Biochemist: The target is the UspA stress protein from Alphaproteobacteria: MYHRILVALSLEHGISERALETARALAAEGASIRAVHVIEPPNPAVRAYLDADLVAKARADAEARLRARVADAPGVEPVLLSGHSSRALTEYATDMGIDLIIVGSHRPGLSDYFLGTTAARVVRHAPCTVMVLR

The starting binder is this minibinder: MEIEAKIVPGFYFDDKGKEQPGYDVIVNISADGKEIAEVVQPAATKEVAEEIKKALEELFLKLQ

The two are predicted to dock like this:
């Protein structure tokens, strides 16, 4: 059983319910569960043309969608991070003492052999147990 | 649900956070002949990896 669980969510996939159910099934008594989404910044060339208000609205929209995804999951803390997906997740896991990371496959519907770039990098670099959901 | 576990060469992070050679315990979980999850847990030694392998097998069989 795990005590500090990080669930990495894509706001564009419907795997979130299964990932949260899996986290609850693996949670020890009194465990913390964090549902984490990472906003990747645009490259510097694109960011130079973006209005600051548009960027702030995009972040607020992402936060609202994340909260909606966990609305039916009492006790799950939504966390929004900025940065490169795998690096942000593995650094957060180190800083917070996470003992289990749950990530989804990036491209559902292909084959059992396909693993998204973010998930592959998390498996390689995480300081703890990683579970990849297909 | 089918559970298959193995131990392969891998890496772990020591007390200073530095990557060291070690082992990965890998557990593949399948349903209806399709992989539904893969669990990877690092271990410093093969003895620890064998203990982790047994513990993960018991955990996921119990959750069926």
């Amino acid at each position: 059983m795990y005590h500090r669980i990080l669930v990495a969510l894509s706001l564009e996939h419907g795997i979130s319910e299964r990932a949260l159910e899996t986290a609850r099934a693996l949670a020890a008594e009194g465990a913390s569960i964090r549902a984490v989404h990472v906003i990747e910044p645009p490259n510097p060339a694109v960011r130079a043309y973006l209005d600051a208000d548009l960027v702030a609205k995009a972040r607020a929209d992402a936060e609202a969608r994340l909260r909606a995804r966990v609305a039916d999951a009492p006790g799950v803390e939504p966390v929004l991070l900025s940065g490169h997906s795998s690096r942000a997740l593995t650094e957060y896991a180190t800083d917070m003492g996470i003992d289990l990371i749950i990530v989804g496959s990036h491209r559902p519907g292909l084959s059992d052999y396909f693993l998204g770039t973010t998930a592959a990098r998390v498996v390689r670099h995480a300081p703890c147990t990683v579970m990849v959901l297909r | 649900m089918e559970i298959e576990a193995k131990i392969v060469p891998g890496f772990y992070f020591d007390d200073k956070g530095k990557e060291q050679p070690g082992y990965d315990v890998i557990v593949n979980i399948s349903a209806d002949g399709k992989e539904i999850a893969e669990v990877v847990q690092p271990a410093a030694t093969k003895e620890v990896a064998e203990e982790i392998k047994k513990a993960l097998e018991e955990l996921f069989l119990k959750l069926q």

Structural biologist: However plausible they seem, all the structures and binding effects here are computed, not measured.

Biochemist: What does V40L do to the binder?

Structural biologist: It is computed to be strongly unfavorable. Like valine, leucine in the third strand touches target V123 and keeps a backbone hydrogen bond with target V130. Binder F11, F13 and D24 even gain contacts with target R124, so the contacts don't explain the loss.

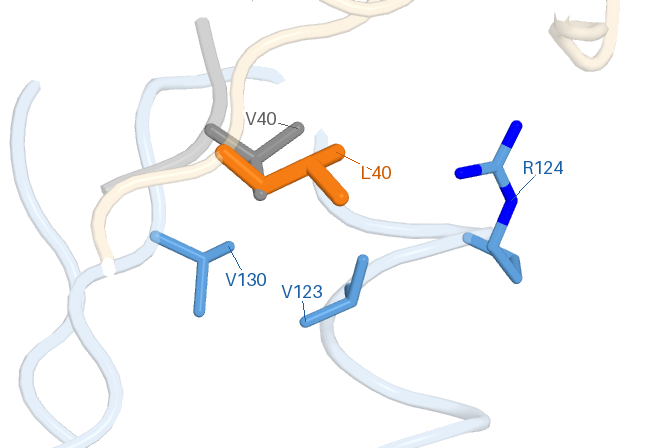
V40L near target V123, R124 and V130, with the old side chain gray, the new one orange and target residues blue. These views use one predicted model apiece and draw its polar contacts as dashes; the text counts only contacts that most of the models share.

Biochemist: What about E38Q, on the same strand?

Structural biologist: The predicted effect is neutral, so the starting sequence remains the working design. Both residues hydrogen-bond to target V132 through the backbone, which needs no side-chain charge.

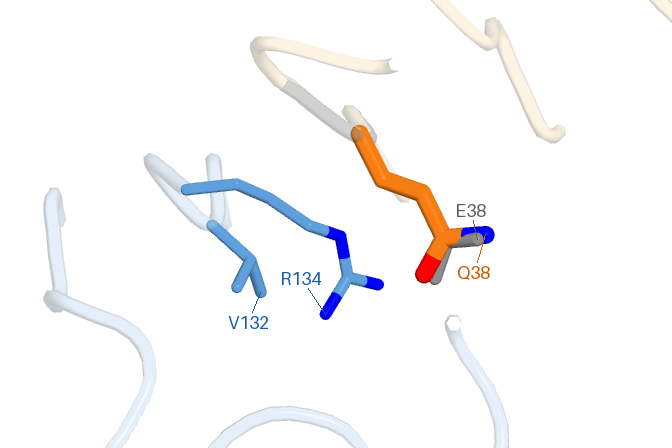
E38Q with target V132 and R134.

Biochemist: And V39T?

Structural biologist: It underperforms badly in silico, with no reliable bound arrangement. Binder V39 rests against target M131. Threonine has nearly the same shape but swaps a methyl for a hydroxyl, which probably suits that greasy neighbor poorly.

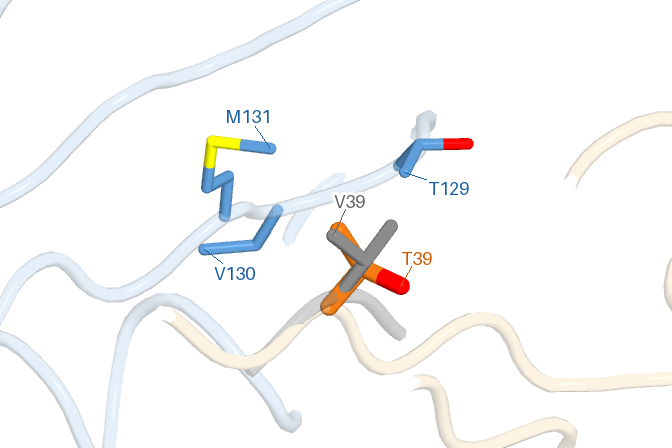
V39T with target T129, V130 and M131.

Biochemist: How does E35D+Q41D fare?

Structural biologist: It is inferior by the score. Binder E35 lies against target R134 and forms a salt bridge with it; the shorter aspartate only grazes it, and binder E38 takes over the bridge. Binder D41 keeps glutamine's hydrogen bond and packing with target T129. Lost reach at 35 may be the cost, but the mutations aren't separated.

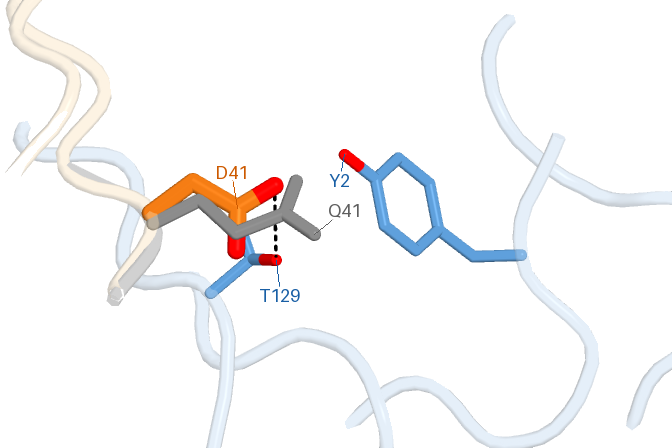
Q41D with target Y2 and T129.

Biochemist: What happens with L59F, in the binder's helix?

Structural biologist: The predicted effect is strongly negative. Leucine meets target L26, whereas the phenylalanine design has no dependable placement on the target. Both are hydrophobic, so the rigid ring's size or shape may be the problem.

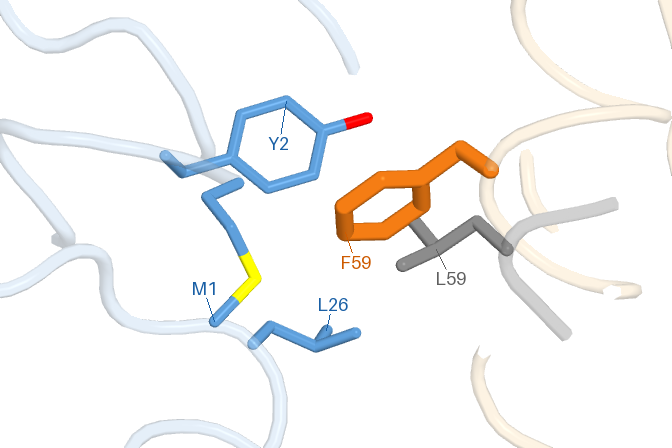
L59F with target M1, Y2 and L26.

Biochemist: And the pair Q41M+L63M?

Structural biologist: It is far inferior by the score, and the binder's position becomes uncertain. Binder Q41 hydrogen-bonds to target T129, a role methionine fills poorly, while binder L63 touches target L26. This design alone can't assign the loss to either.

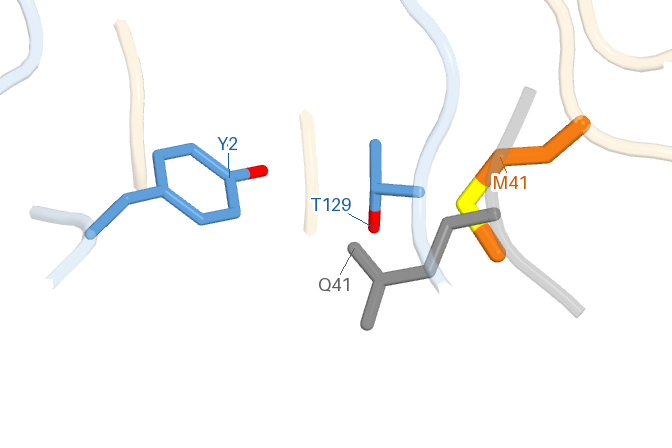
Q41M with target Y2 and T129.

Biochemist: What comes of I36W+A37M?

Structural biologist: It is computed to be highly unfavorable, yielding no convincing complex. Binder I36 makes backbone hydrogen bonds to target R18 and R134, and binder A37 sits against target M131. Added bulk at either position might keep the strands from pairing.

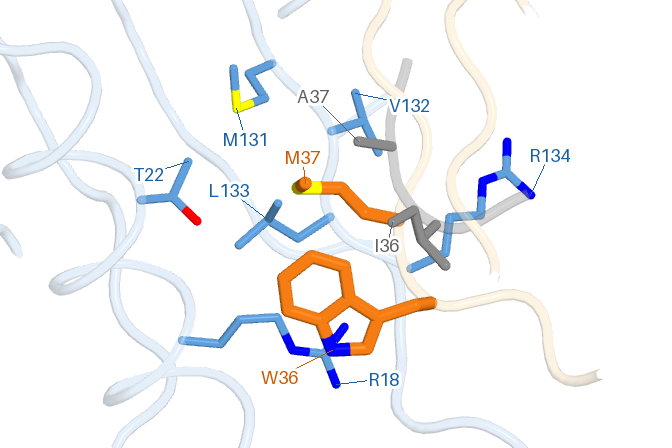
I36W+A37M with target R18, T22, M131, V132, L133 and R134.

Biochemist: How about E35K+A37F?

Structural biologist: It underperforms by a wide margin in silico, again without a trustworthy placement. Lysine puts a positive charge where glutamate paired with target R134, and phenylalanine puts a ring where alanine met target M131. Repulsion, crowding or both could be responsible.

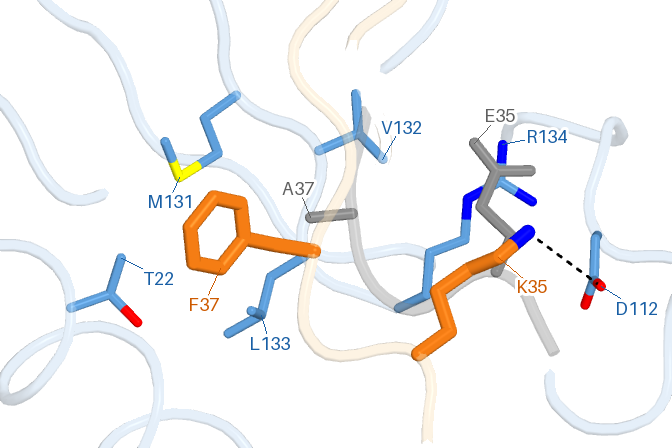
E35K+A37F with target T22, D112, M131, V132, L133 and R134.

Biochemist: What does K6R do, in the binder's first strand?

Structural biologist: The score is essentially unchanged. Neither side chain makes a lasting contact with the target, and the positive charge is conserved.

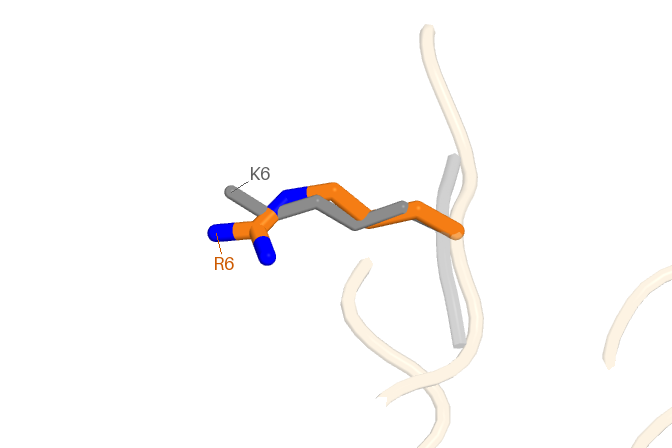
K6R, with no target residue close enough to be drawn.

Biochemist: And E35Q?

Structural biologist: It is computed to be neutral. Glutamine still lies against target R134, with a hydrogen bond replacing the salt bridge, and binder E38 now pairs with that arginine. The charge at 35 seems dispensable, perhaps because E38 can stand in.

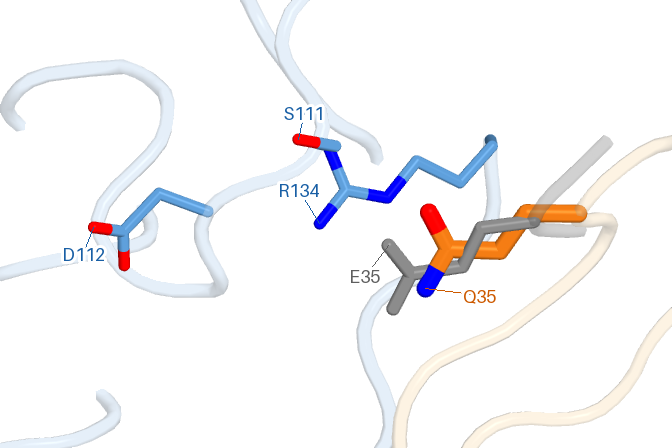
E35Q with target S111, D112 and R134.

Biochemist: What about L63M by itself?

Structural biologist: It performs on par in silico, so the working design is still the original. Flexible, hydrophobic methionine keeps the contact with target L26 and also reaches target A25. That points to Q41M as the likely liability in the earlier pair.

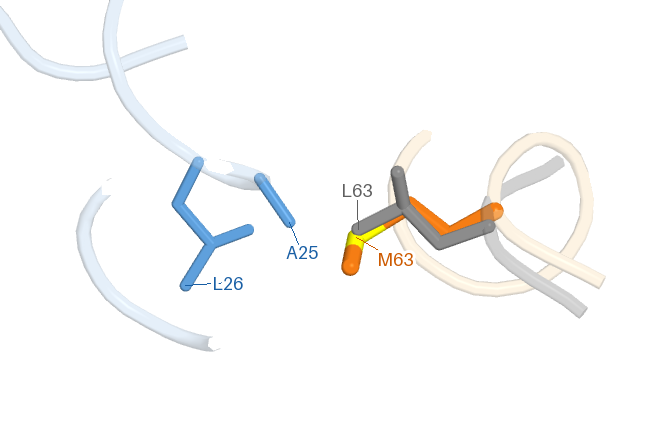
L63M with target A25 and L26.

Biochemist: How does F13I+E35L do?

Structural biologist: It outperforms in silico and becomes the working design. Binder F13 rested on target H125 and P127, while isoleucine only brushes target H125 and A126. Binder L35 lies against target R134, plausibly along the arginine's hydrocarbon stem, and binder E38 supplies the salt bridge. Binder E19 gains a hydrogen bond to target H125, and binder L59 shifts from target L26 to M1. Neither mutation can take sole credit.

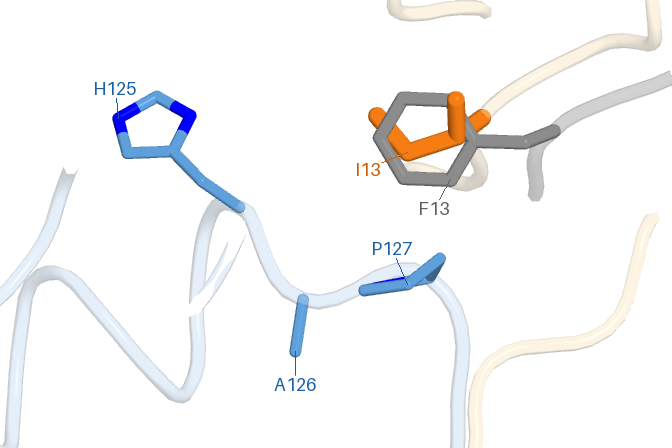
F13I with target H125, A126 and P127.

Biochemist: On that background, what does E38Y do?

Structural biologist: The predicted effect is negative. Tyrosine keeps the backbone bond to target V132 and leans on target V132 and R134, but the salt bridge goes. Binder I13 settles against target H125, binder E19 loses its bond there, and binder A37 moves from target M131 to L133. The charge at 38 may matter more now that 35 is uncharged, which would fit E38Q being harmless earlier.

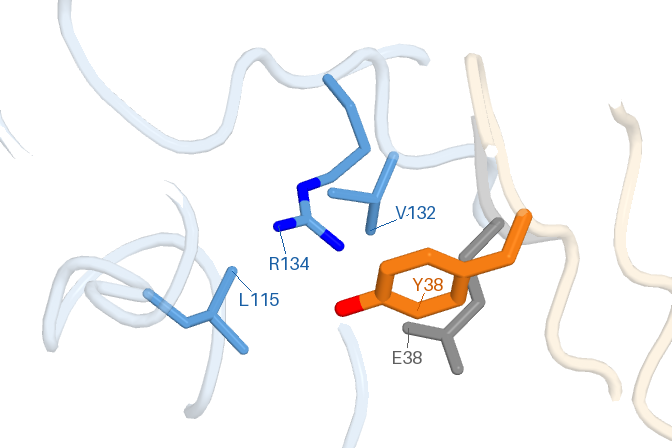
E38Y with target L115, V132 and R134.

Biochemist: And I36Y+A37L?

Structural biologist: It is much inferior by the score. With no credible complex, the backbone bonds from binder 36 to target R18 and R134 can't be traced, nor can the contact of binder 37 with target M131. Alanine has again been enlarged, though again alongside another mutation.

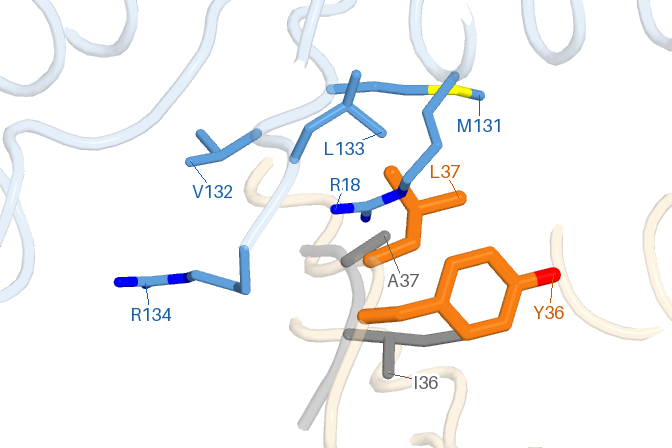
I36Y+A37L with target R18, M131, V132, L133 and R134.

Biochemist: What about I36Y+E38Y?

Structural biologist: It is computed to be unfavorable. Binder Y36 preserves the backbone bonds to target R18 and R134. Binder Y38 bonds to and rests on target V132 but forfeits the salt bridge, and binder A37 gains a contact with target L133. Since the complex can form with tyrosine at 36, A37L is the likelier culprit in the previous design.

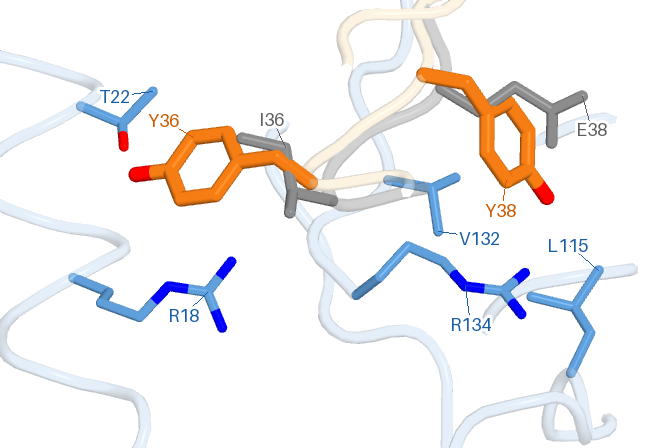
I36Y+E38Y with target R18, T22, L115, V132 and R134.

Biochemist: How does L35W+L63W turn out?

Structural biologist: The predicted effect is sharply negative. Binder W35 spreads beyond target R134 onto V132 and L133, binder W63 leaves target L26 for T22 and M131, and binder E38 loses its salt bridge. The rings find new partners, but apparently at the expense of more useful interactions; their separate effects are unknown.

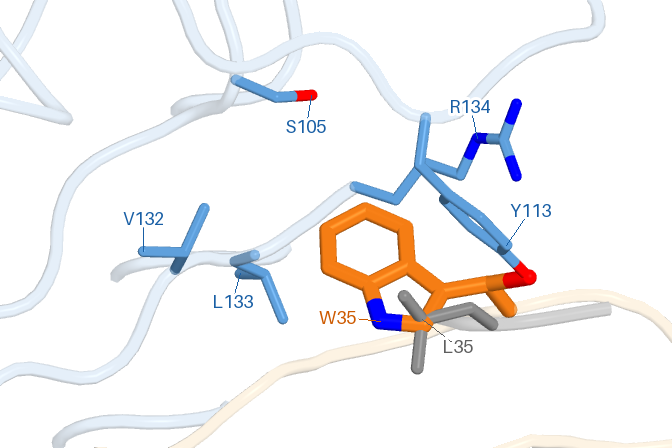
L35W with target S105, Y113, V132, L133 and R134.

Biochemist: And L35Y+A37V?

Structural biologist: It underperforms severely in silico, leaving the binder's placement unresolved. Tyrosine replaces the leucine against target R134, and branched valine replaces the alanine against target M131. Even valine may be too big at 37, although the ring at 35 could also be responsible.

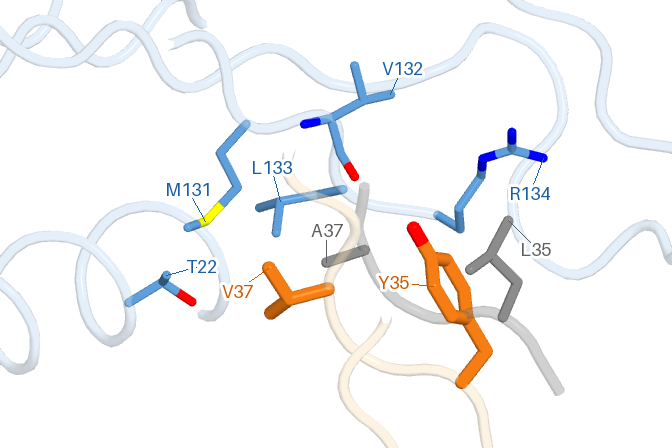
L35Y+A37V with target T22, M131, V132, L133 and R134.

Biochemist: What does V39Y do?

Structural biologist: It is computed to be very unfavorable, with no well-defined complex to replace valine's contact with target M131. Taken with V39T, this suggests the site wants a side chain that is both compact and nonpolar.

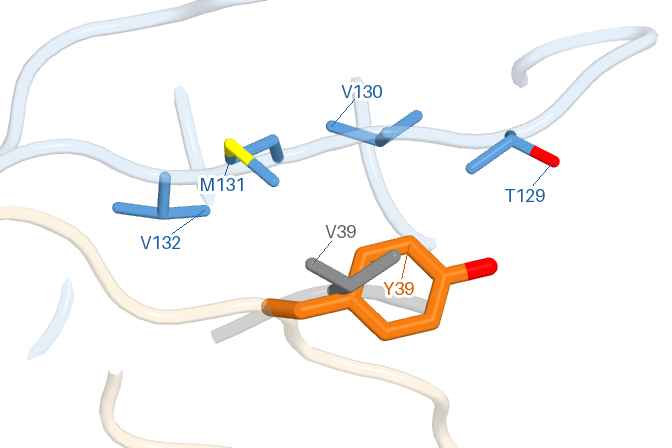
V39Y with target T129, V130, M131 and V132.

Biochemist: And P42K?

Structural biologist: It is superior by the score and becomes the working design. Proline, in the binder's third strand, only skims target C128, whereas lysine lies against target R124. Binder E19 loses its hydrogen bond to target H125. Both lysine and arginine are positive, so the gain may come from their long hydrocarbon stems meeting, or from lifting proline's constraint on the backbone.

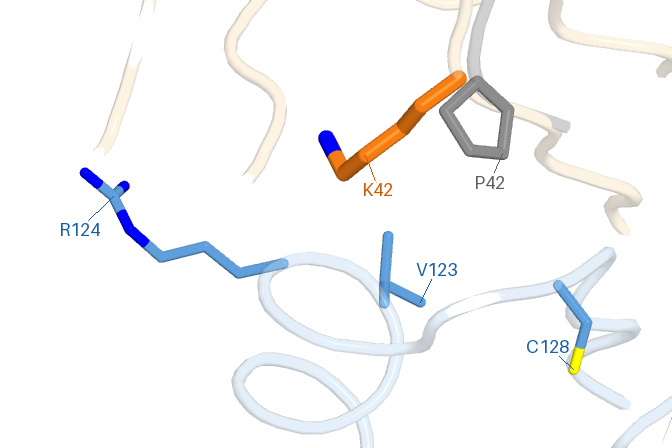
P42K with target V123, R124 and C128.

Biochemist: Which design is best overall?

Structural biologist: The one carrying F13I+E35L+P42K. It far outperforms the start in silico, and its interface is predicted with confidence. Its sequence is: MEIEAKIVPGFYIDDKGKEQPGYDVIVNISADGKLIAEVVQKAATKEVAEEIKKALEELFLKLQ

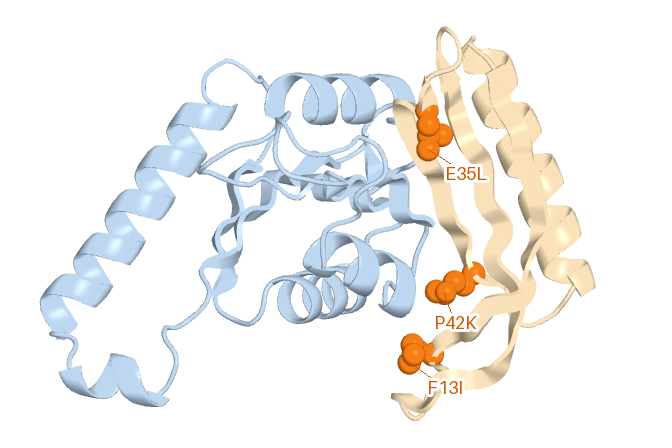
The whole final complex, with the target pale blue, the binder pale orange and side chains that differ from the start as orange spheres.

Biochemist: So what does this target want from a binder?

Structural biologist: The predictions favor a strand that pairs with the target's own, with backbone hydrogen bonds from binder 36, 38 and 40 to target R134, V132 and V130. Along it, they favor alanine at 37 and valine at 39 against target M131, valine at 40 against target V123, and a hydrogen-bonding side chain such as glutamine at 41 for target T129.

Around target R134, they favor binder L35 for packing with E38 for the salt bridge. Binder K42 lies against target R124, which also pairs with binder E19 in the final model, while binder K34 pairs with target D112 and binder I13 touches target H125. The helix contributes hydrophobic contacts: binder L59 with target Y2, and binder F60 and L63 with target L26. Methionine also serves at 63.

The predictions disfavor threonine or tyrosine at binder 39, leucine at 40, phenylalanine at 59, tyrosine in place of the bridging E38, and probably methionine at 41. Anything larger than alanine at 37, and large rings at 35 or 63, also look risky, though that evidence comes only from paired mutations.